# An antibody Fv on the acidic face of an acyl carrier protein

## The surface and the starting contacts

The target is an acyl carrier protein from Nocardiopsaceae, a member of the family that carries growing acyl chains between enzymes. Its surface poses a mixed chemical problem: acidic side chains crowd around a few greasy and polar ones, so a binder must answer negative charge without giving up close packing. The binder is an antibody Fv, made of a VH and a VL domain. Binding effects and structures alike are model predictions here, and experiments could disagree.

Target sequence: MSEAYDLLVDRLTNQLGLDRDEIGPDMTFEELRLDSFAMVELGLMLHEELGVFLFEEFDPQTTLAQAAERMSHTTNESAQEQQ

Starting binder, VH then VL: VH: EVQLQQSGPELVKPGASVKMSCKASGYSFTAYNIHWVKQKPGQGLEWIGYINPYNDKTKYNEKFKGKATLTSDKSSSTAYMELSSLTSEDSAVYYCARQPSFKYWGQGTLVTVSA VL: DIVMTQSPATLSVTPGDRVSLSCRASQSIGISLHWYRQKSHESPRLLIKYASFLASGIPSRFSGSGSGSDFTLSINSVEPEDVGVYYCQNNHGLPYTFGSGTKLEIK

Modelled complex:
Amino acid sequence: MSEAYDLLVDRLTNQLGLDRDEIGPDMTFEELRLDSFAMVELGLMLHEELGVFLFEEFDPQTTLAQAAERMSHTTNESAQEQQ
Amino acid sequence: EVQLQQSGPELVKPGASVKMSCKASGYSFTAYNIHWVKQKPGQGLEWIGYINPYNDKTKYNEKFKGKATLTSDKSSSTAYMELSSLTSEDSAVYYCARQPSFKYWGQGTLVTVSA
Amino acid sequence: DIVMTQSPATLSVTPGDRVSLSCRASQSIGISLHWYRQKSHESPRLLIKYASFLASGIPSRFSGSGSGSDFTLSINSVEPEDVGVYYCQNNHGLPYTFGSGTKLEIK
């Protein structure tokens, strides 16, 4: 489990109220019943946490594993840019 | 640099099949879905479907179920589309593109179906 | 399927003109709307993502607005390189759908 995946699951459960027992890495946001409105909101919440603009990198067809990998990649790019 | 490099043009006969490729480089291949888009000459864009290279799950536009088959190969970072039972209606340029927000497109593969 | 309706079909302008292109979705799609420009014999190029966010490398003369079902792409001072067909794309739900395009021409 990556740190990014754990953070994503934490925000989905604690901020968006999803049941942790119903969340798996192969599920899409659509399968979790998140629409494009919720995707934008999630990305903005993660932006506050990570200091990067992520809502453009996710859509309802993105799996949680894909999202976590994108979060790790985008965070690294932002850290390099600031340095 | 993110690149999607597509296979070359195909001249094929009606009733045949064709398989084209989309080789990805410059990013983590399994982290993003590959989508396919059709454009008939002088016409607009039509979404065919996508493949998730992480788990090989696919989704298709209903119009292309039975026509298009999407696959991928993690070891070569390559996505494939096969079109079957070709007719003149399948003559088009076919693009691969990376989601979300289709920033990265392949250069297109021209398929010409001619007797 | 979400139908994307673009207008006008063709727009003939003079360099320096301010232009607006319209895109209407058959149902609300929030801000899940992208704009592309396709030049002759080229792949589409992303201009605007999520209705109003300028894609990297795109000149600031391009802007997007709207939410829900009505969207606008604006070019505040058209340049000759802007010739092409402009497509909007629903990114709210599957199947993804494109508008029929607006062809921008220079007189």
């Amino acid at each position: 489990m990556s740190e990014a995946y754990d953070l994503l699951v934490d925000r989905l459960t604690n901020q968006l109220g999803l049941d942790r027992d119903e969340i798996g890495p192969d599920m899409t946001f659509e399968e979790l019943r998140l629409d494009s409105f919720a995707m934008v909101e999630l990305g903005l919440m993660l932006h506050e946490e990570l200091g990067v603009f992520l809502f453009e990198e996710f859509d309802p067809q993105t799996t949680l594993a894909q999202a976590a990998e994108r979060m790790s990649h985008t965070t690294n790019e932002s850290a390099q840019e600031q340095q | 640099e993110v690149q999607l490099q597509q296979s070359g043009p195909e001249l094929v006969k009606p009733g045949a099949s064709v398989k084209m490729s989309c080789k990805a480089s410059g990013y983590s291949f399994t982290a993003y879905n590959i989508h396919w888009v059709k454009q008939k000459p002088g016409q607009g864009l039509e979404w065919i479907g996508y493949i998730n290279p992480y788990n090989d799950k696919t989704k298709y536009n209903e119009k292309f179920k039975g026509k298009a088959t999407l696959t991928s190969d993690k070891s070569s970072s390559t996505a494939y589309m096969e079109l079957s039972s070709l007719t003149s209606e399948d003559s088009a340029v076919y693009y691969c593109a990376r989601q979300p927000s289709f920033k990265y497109w392949g250069q297109g593969t021209l398929v010409t179906v001619s007797a | 399927d979400i139908v994307m309706t673009q207008s006008p079909a063709t727009l003939s302008v003079t360099p320096g003109d301010r232009v607006s292109l319209s895109c209407r979705a058959s149902q609300s799609i929030g801000i899940s709307l992208h704009w592309y420009r396709q030049k002759s014999h080229e792949s589409p190029r992303l201009l605007i993502k999520y209705a109003s966010f300028l894609a990297s490398g795109i000149p600031s003369r391009f802007s997007g607005s709207g939410s829900g079902s009505d969207f606008t792409l604006s070019i505040n001072s058209v340049e000759p390189e802007d010739v092409g067909v402009y497509y909007c794309q629903n990114n709210h739900g599957l199947p993804y759908t494109f508008g029929s395009g607006t062809k921008l021409e220079i007189k």

Residues are numbered sequentially along each chain, not by an antibody scheme. The target site includes the acids D26, E30, E31, E56, E57, D59 and E69, the basic R70, the aromatics F55 and F58, and the polar Q61 and Q66. In the starting model, VH covers Q61, Q66, E69 and R70, while VL reaches S36, F55, E56 and D59. Each step below is compared with the reference, meaning the best design so far.

## The light-chain side: S36, Q61 and D59

**Step 1.** Predicted affinity for the VL I29→V, VL G30→R variant stays about the same. Both positions lie in CDR-L1. I29 only grazes target S36, and V29 does likewise. G30 has slight contact with target F37, whereas R30 packs on it and forms a salt bridge with target D35. That new charge pairing seems to add little overall, and the reference is unchanged.

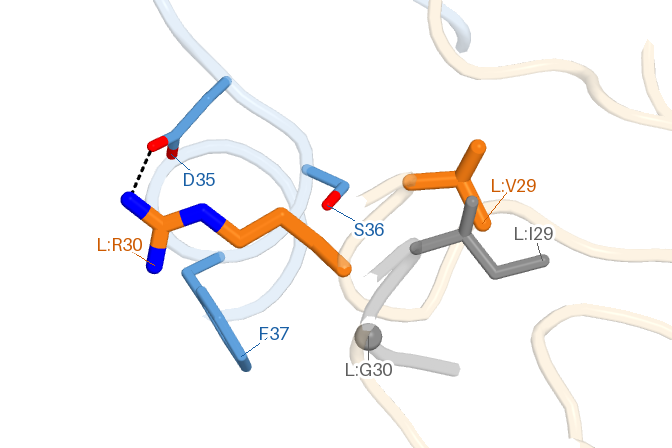
VL G30→R and I29→V near target D35, S36 and F37, with old side chains gray, new ones orange and target residues blue. Dashes in these pictures mark polar contacts in a single prediction; the text counts only contacts that most of the models share.

**Step 2.** If the binder is edited by VH S101→D and VL L94→Y, it is predicted to bind the target far less strongly. In the reference, S101 in CDR-H3 lies near target E56, and L94 in CDR-L3 packs on target Q61. The model finds no reliable placement for the double mutant. An acid near E56 may be repelled and tyrosine is bulkier than leucine, but the two effects cannot be separated. The reference stands.

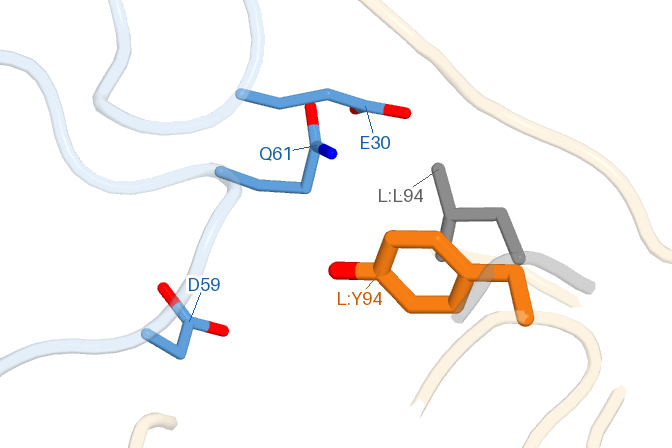
VL L94→Y beside target E30, D59 and Q61.

**Step 3.** It is through VH N55→K and VL Y96→R that the binder is modified, and its predicted affinity holds roughly steady. N55, in CDR-H2, has only slight contact with target D26 and T63; K55 forms a salt bridge with D26. In CDR-L3, Y96 hydrogen-bonds to target D59, and R96 replaces this with a salt bridge. Elsewhere VH Y50 loses its hydrogen bond to Q61 and VH Y54 its packing on A65, which may offset the gains. Neither mutation is kept.

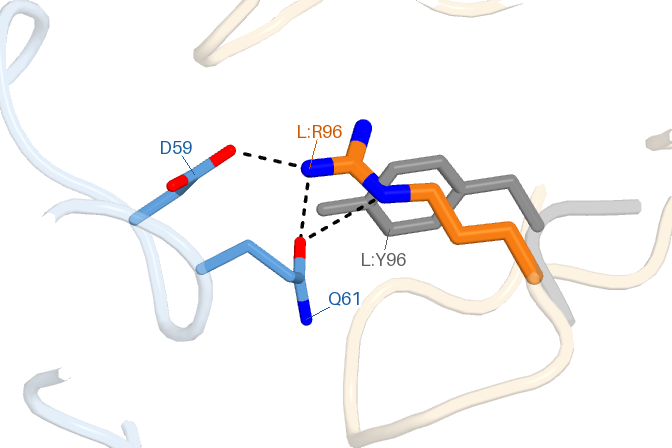
VL Y96→R beside target D59 and Q61.

**Step 4.** On the matter of VL I29→Y with VL L94→V, predicted binding suffers badly. I29 merely brushes target S36, while L94 packs on target Q61. Again the model cannot settle on a pose. Valine is smaller than leucine and tyrosine larger than isoleucine, so lost packing or added bulk could contribute; the pair does not say which. The reference remains as it was.

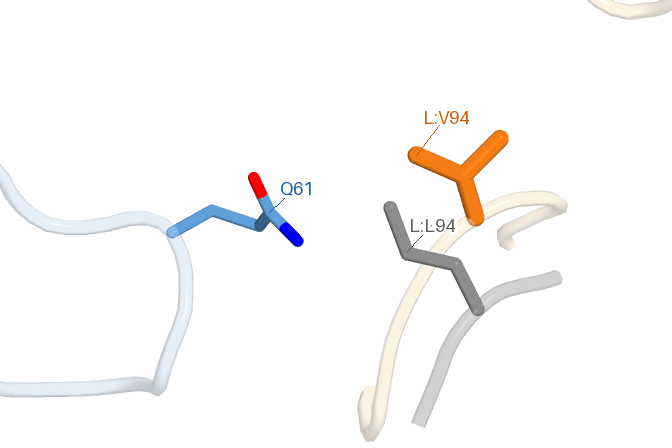
VL L94→V beside target Q61.

## The heavy-chain side: E69 and R70

**Step 5.** Mutant: VH Q99→D; predicted classification: strongly affinity-enhancing. Q99, in CDR-H3, has only light contact with target D59 and R70. D99 forms a salt bridge with R70, although it also sits near the like-charged D59. Several neighboring contacts disappear, including VH Y32's hydrogen bond to target E57. Since this mutation stands alone, the gain belongs to it, and the opposite charge of R70 is the likely reason. D99 is carried forward in the new reference.

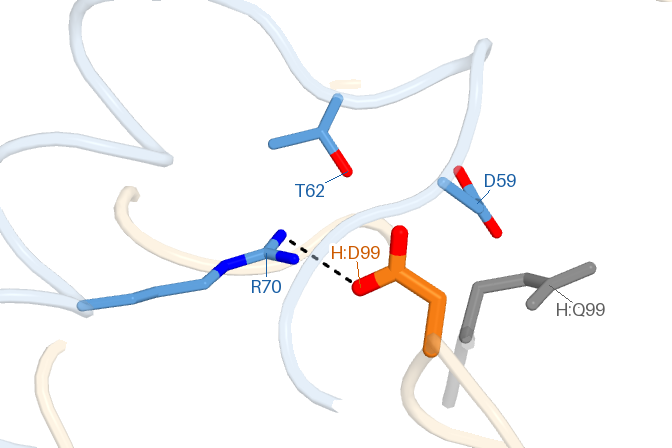
VH Q99→D beside target D59, T62 and R70.

**Step 6.** Predicted affinity for the VH A31→S, VH K103→Q variant goes down sharply. A31, in CDR-H1, packs on target E69, and its backbone hydrogen-bonds to R70. S31 keeps both contacts and adds a hydrogen bond to E69. In CDR-H3, K103 has a salt bridge with target E81 that neutral Q103 cannot make. That loss may matter, but the two mutations are not separated. The reference keeps A31 and K103.

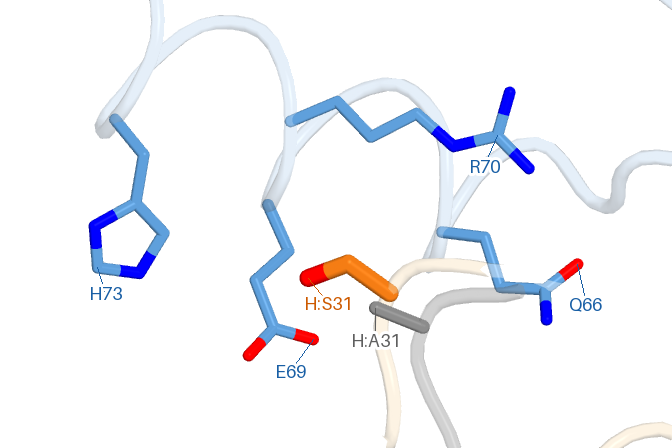
VH A31→S beside target Q66, E69, R70 and H73.

**Step 7.** If this binder is edited by VH S28→P and VL G30→R, it is predicted to bind the target about as strongly. In CDR-H1, S28 hydrogen-bonds to target E69; P28 packs on H73 instead. In CDR-L1, R30 again pairs with target D35 and packs on F37. VH Y32 regains its hydrogen bond to E57, but VL I31 and Y50 lose packing on V40 and E56. Gains and losses may roughly cancel. Neither mutation is adopted.

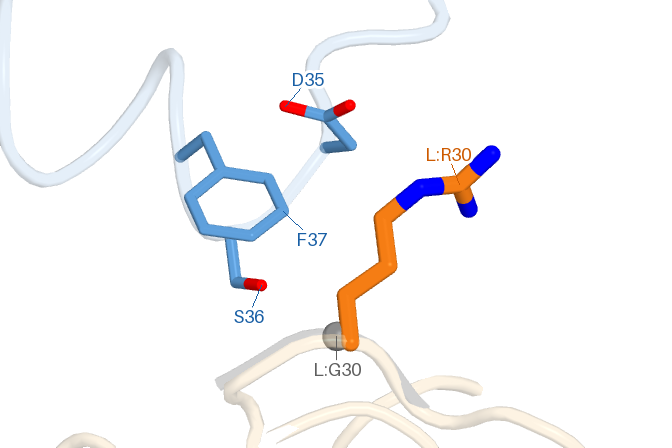
VL G30→R near target D35, S36 and F37, with the old binder laid onto the new pose.

## Across both chains: Q61, E56 and E31

**Step 8.** It is through VH N33→Q and VL K49→H that the binder is modified, and its predicted affinity falls steeply. In CDR-H1, N33 hydrogen-bonds to the backbone of target Q61 and to Q66; Q33 keeps the first bond but loses the second. K49, a VL framework residue, forms salt bridges with target E56 and E81, while H49 only packs on E56. Histidine's weaker positive charge may explain part of the fall, though the mutations came together. The reference is retained.

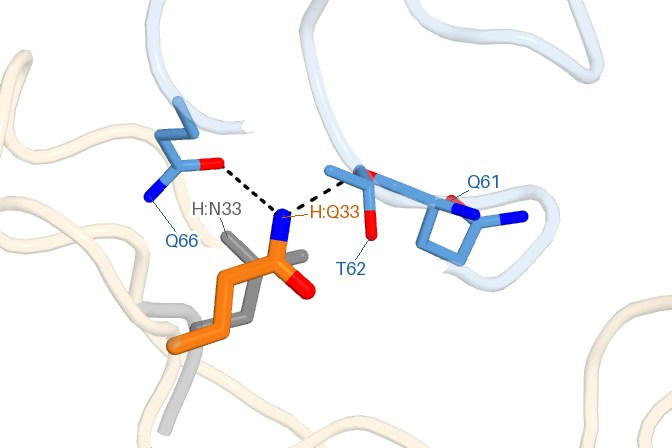
VH N33→Q beside target Q61, T62 and Q66.

**Step 9.** On the matter of VH K57→R, predicted binding is essentially unaffected. K57, in CDR-H2, forms a salt bridge with target E31. R57 keeps it and adds a hydrogen bond to the backbone of D26. Both side chains are positively charged, which probably explains why the swap changes so little. K57 stays in the reference.

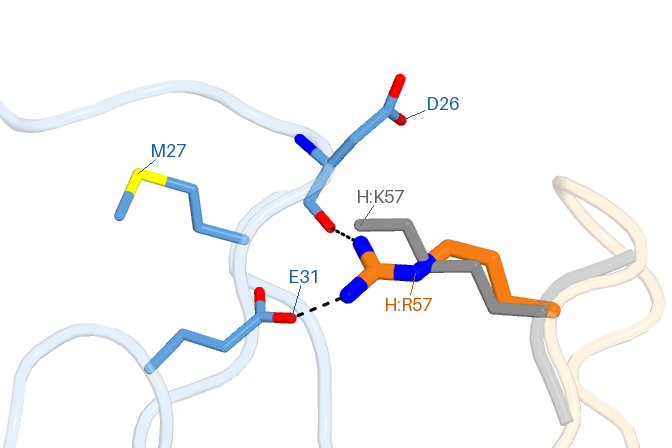
VH K57→R beside target D26, M27 and E31.

## CDR-H3 and its neighbors

**Step 10.** Mutant: VH S101→Q, VL S32→N; predicted classification: affinity-enhancing. In CDR-H3, S101 has no steady target contact in the current reference, and Q101 only grazes E56. In CDR-L1, S32 lightly touches target S36, and N32 loses even that. VH Y32 regains its bond to E57, while VL F53 gives up packing on F53 and F55. These mixed changes do not clearly explain the gain, nor show which mutation supplies it. Both are carried forward.

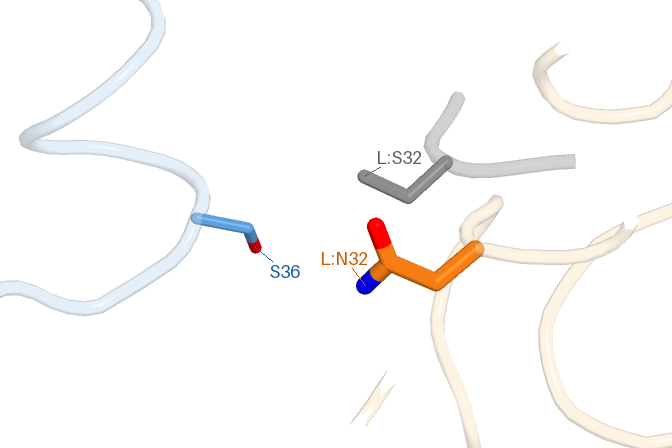
VL S32→N near target S36.

**Step 11.** Predicted affinity for the VH Y50→K, VL I31→Q variant goes down. Y50, in CDR-H2, packs on target Q61 and hydrogen-bonds to it. K50 keeps both contacts and adds a bond to Q61's backbone. In CDR-L1, neither I31 nor Q31 holds a steady contact. The loss of VL Y50's hydrogen bond to the backbone of F58 may contribute, but the contacts give no full explanation. The reference is unchanged.

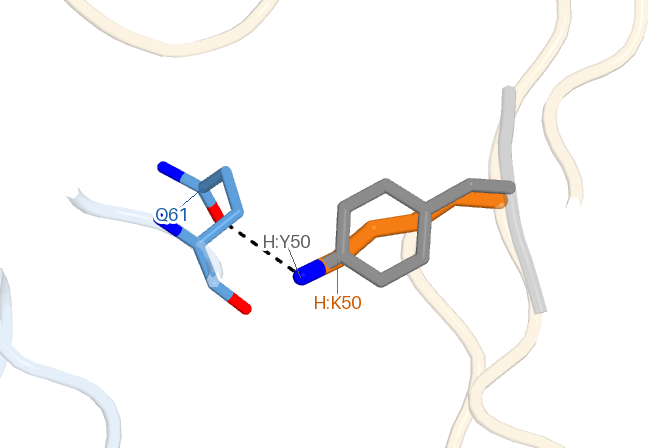
VH Y50→K beside target Q61.

**Step 12.** If this binder is edited by VH F102→L and VH K103→Q, it is predicted to bind the target more strongly. Both positions are in CDR-H3, and neither has a steady target contact before or after. The changes appear nearby: VH Q101 gains a hydrogen bond to the backbone of F58, and VL I31 packs on F55 while its backbone bonds to S36. An indirect effect is plausible, but the share of each mutation is unknown. L102 and Q103 join the reference.

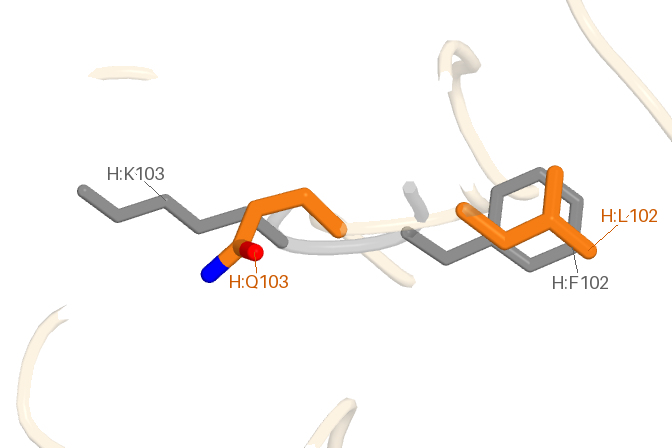
VH F102→L and K103→Q, with no target residue close enough to be drawn.

## CDR-H1 and the facing light chain

**Step 13.** It is through VH Y32→L and VL Y50→Q that the binder is modified, and its predicted affinity falls heavily. In CDR-H1, Y32 packs on target R70, but L32 has only slight contact. In CDR-L2, Y50 packs on F55 and hydrogen-bonds to the backbone of F58; Q50 just grazes F55. The pose shifts, and VH D99 loses its salt bridge with R70. Removing two aromatic rings is a likely cause, without telling which matters more. Both tyrosines stay.

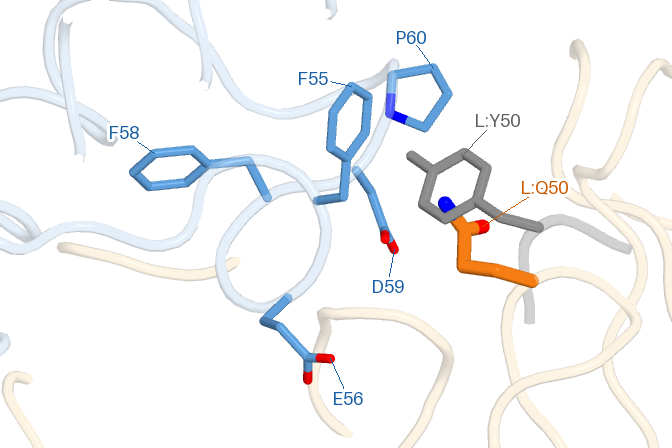
VL Y50→Q near target F55, E56, F58, D59 and P60.

**Step 14.** On the matter of VH T30→K with VL G93→Y, predicted binding suffers. In CDR-H1, position 30 keeps its backbone hydrogen bond to target Q66. In CDR-L3, G93 and Y93 both touch E30 only lightly. Meanwhile VL I31 loses its contacts with S36 and F55, and VL F53 its packing on E56. These losses fit the decline, but cannot be assigned to either mutation. The reference holds.

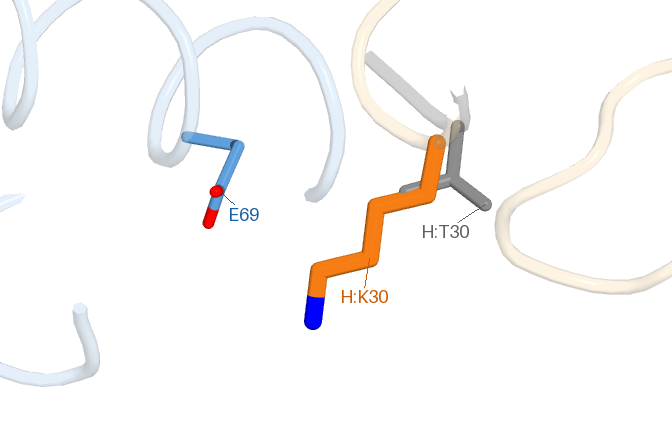
VH T30→K beside target E69.

**Step 15.** Mutant: VH A31→W; predicted classification: strongly affinity-reducing. A31 packs on target E69 and bonds to R70 through its backbone. W31 keeps both and also packs on R70. Yet VH S28 loses its hydrogen bond to E69, VH P100 its packing on D59, and VL I31 its packing on F55. Tryptophan's much greater size probably disturbs the surrounding fit. As a lone mutation, it bears the loss itself, and A31 stays.

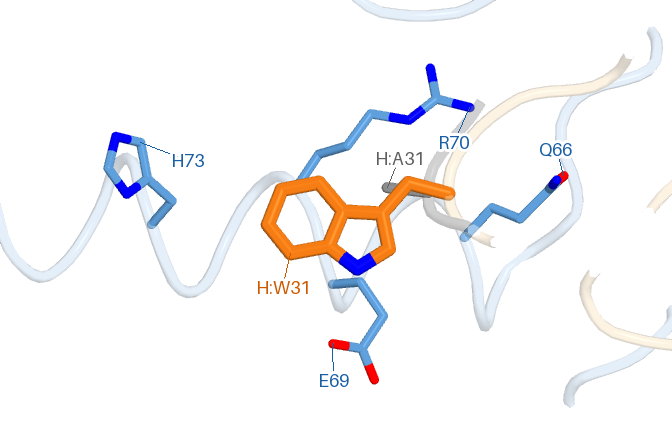
VH A31→W beside target Q66, E69, R70 and H73.

## The resulting interface

The best design is therefore the reference from step 12. It carries VH Q99→D, S101→Q, F102→L and K103→Q, with VL S32→N, and is predicted to bind far more strongly than the starting design.

Final binder, VH then VL: VH: EVQLQQSGPELVKPGASVKMSCKASGYSFTAYNIHWVKQKPGQGLEWIGYINPYNDKTKYNEKFKGKATLTSDKSSSTAYMELSSLTSEDSAVYYCARDPQLQYWGQGTLVTVSA VL: DIVMTQSPATLSVTPGDRVSLSCRASQSIGINLHWYRQKSHESPRLLIKYASFLASGIPSRFSGSGSGSDFTLSINSVEPEDVGVYYCQNNHGLPYTFGSGTKLEIK

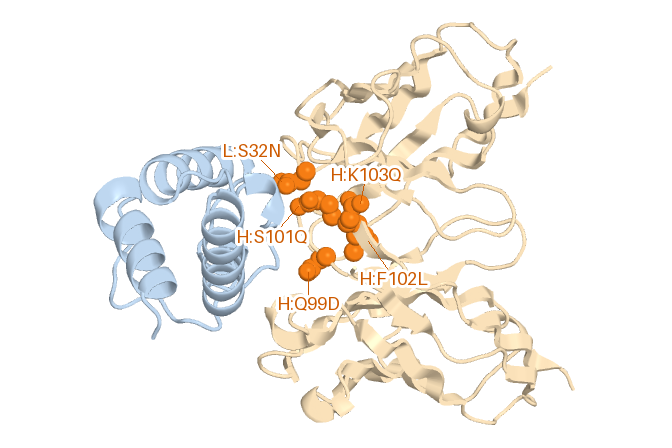
The whole final complex, with target pale blue, binder pale orange and the side chains that differ from the start as orange spheres.

## What this target wants from a binder

The predictions most clearly favor an acid at VH 99, where D99 meets target R70, and a small residue at VH 31, where tryptophan costs much. Serine at VH 31 also appears in a much weaker variant, but alongside K103→Q.

Other lessons are less certain because mutations came in pairs. The predictions favor keeping leucine at VL 94 against Q61, since variants with tyrosine or valine there both fare far worse. They also favor tyrosine at VH 32, VH 50 and VL 50, asparagine at VH 33, and lysine at VL 49 facing E56. At VH 101, glutamine appears in an improved design and aspartate in a much weaker one, so a neutral polar side chain looks safer near E56.

Positive charge suits VH 57 opposite E31, where lysine and arginine perform alike. Yet new salt bridges to D26, D35 or D59 bring no clear overall gain. On this acidic face, the predictions favor charge that is well placed over charge that is merely added, and advise against bulk or lost aromatic packing where the fit is already close.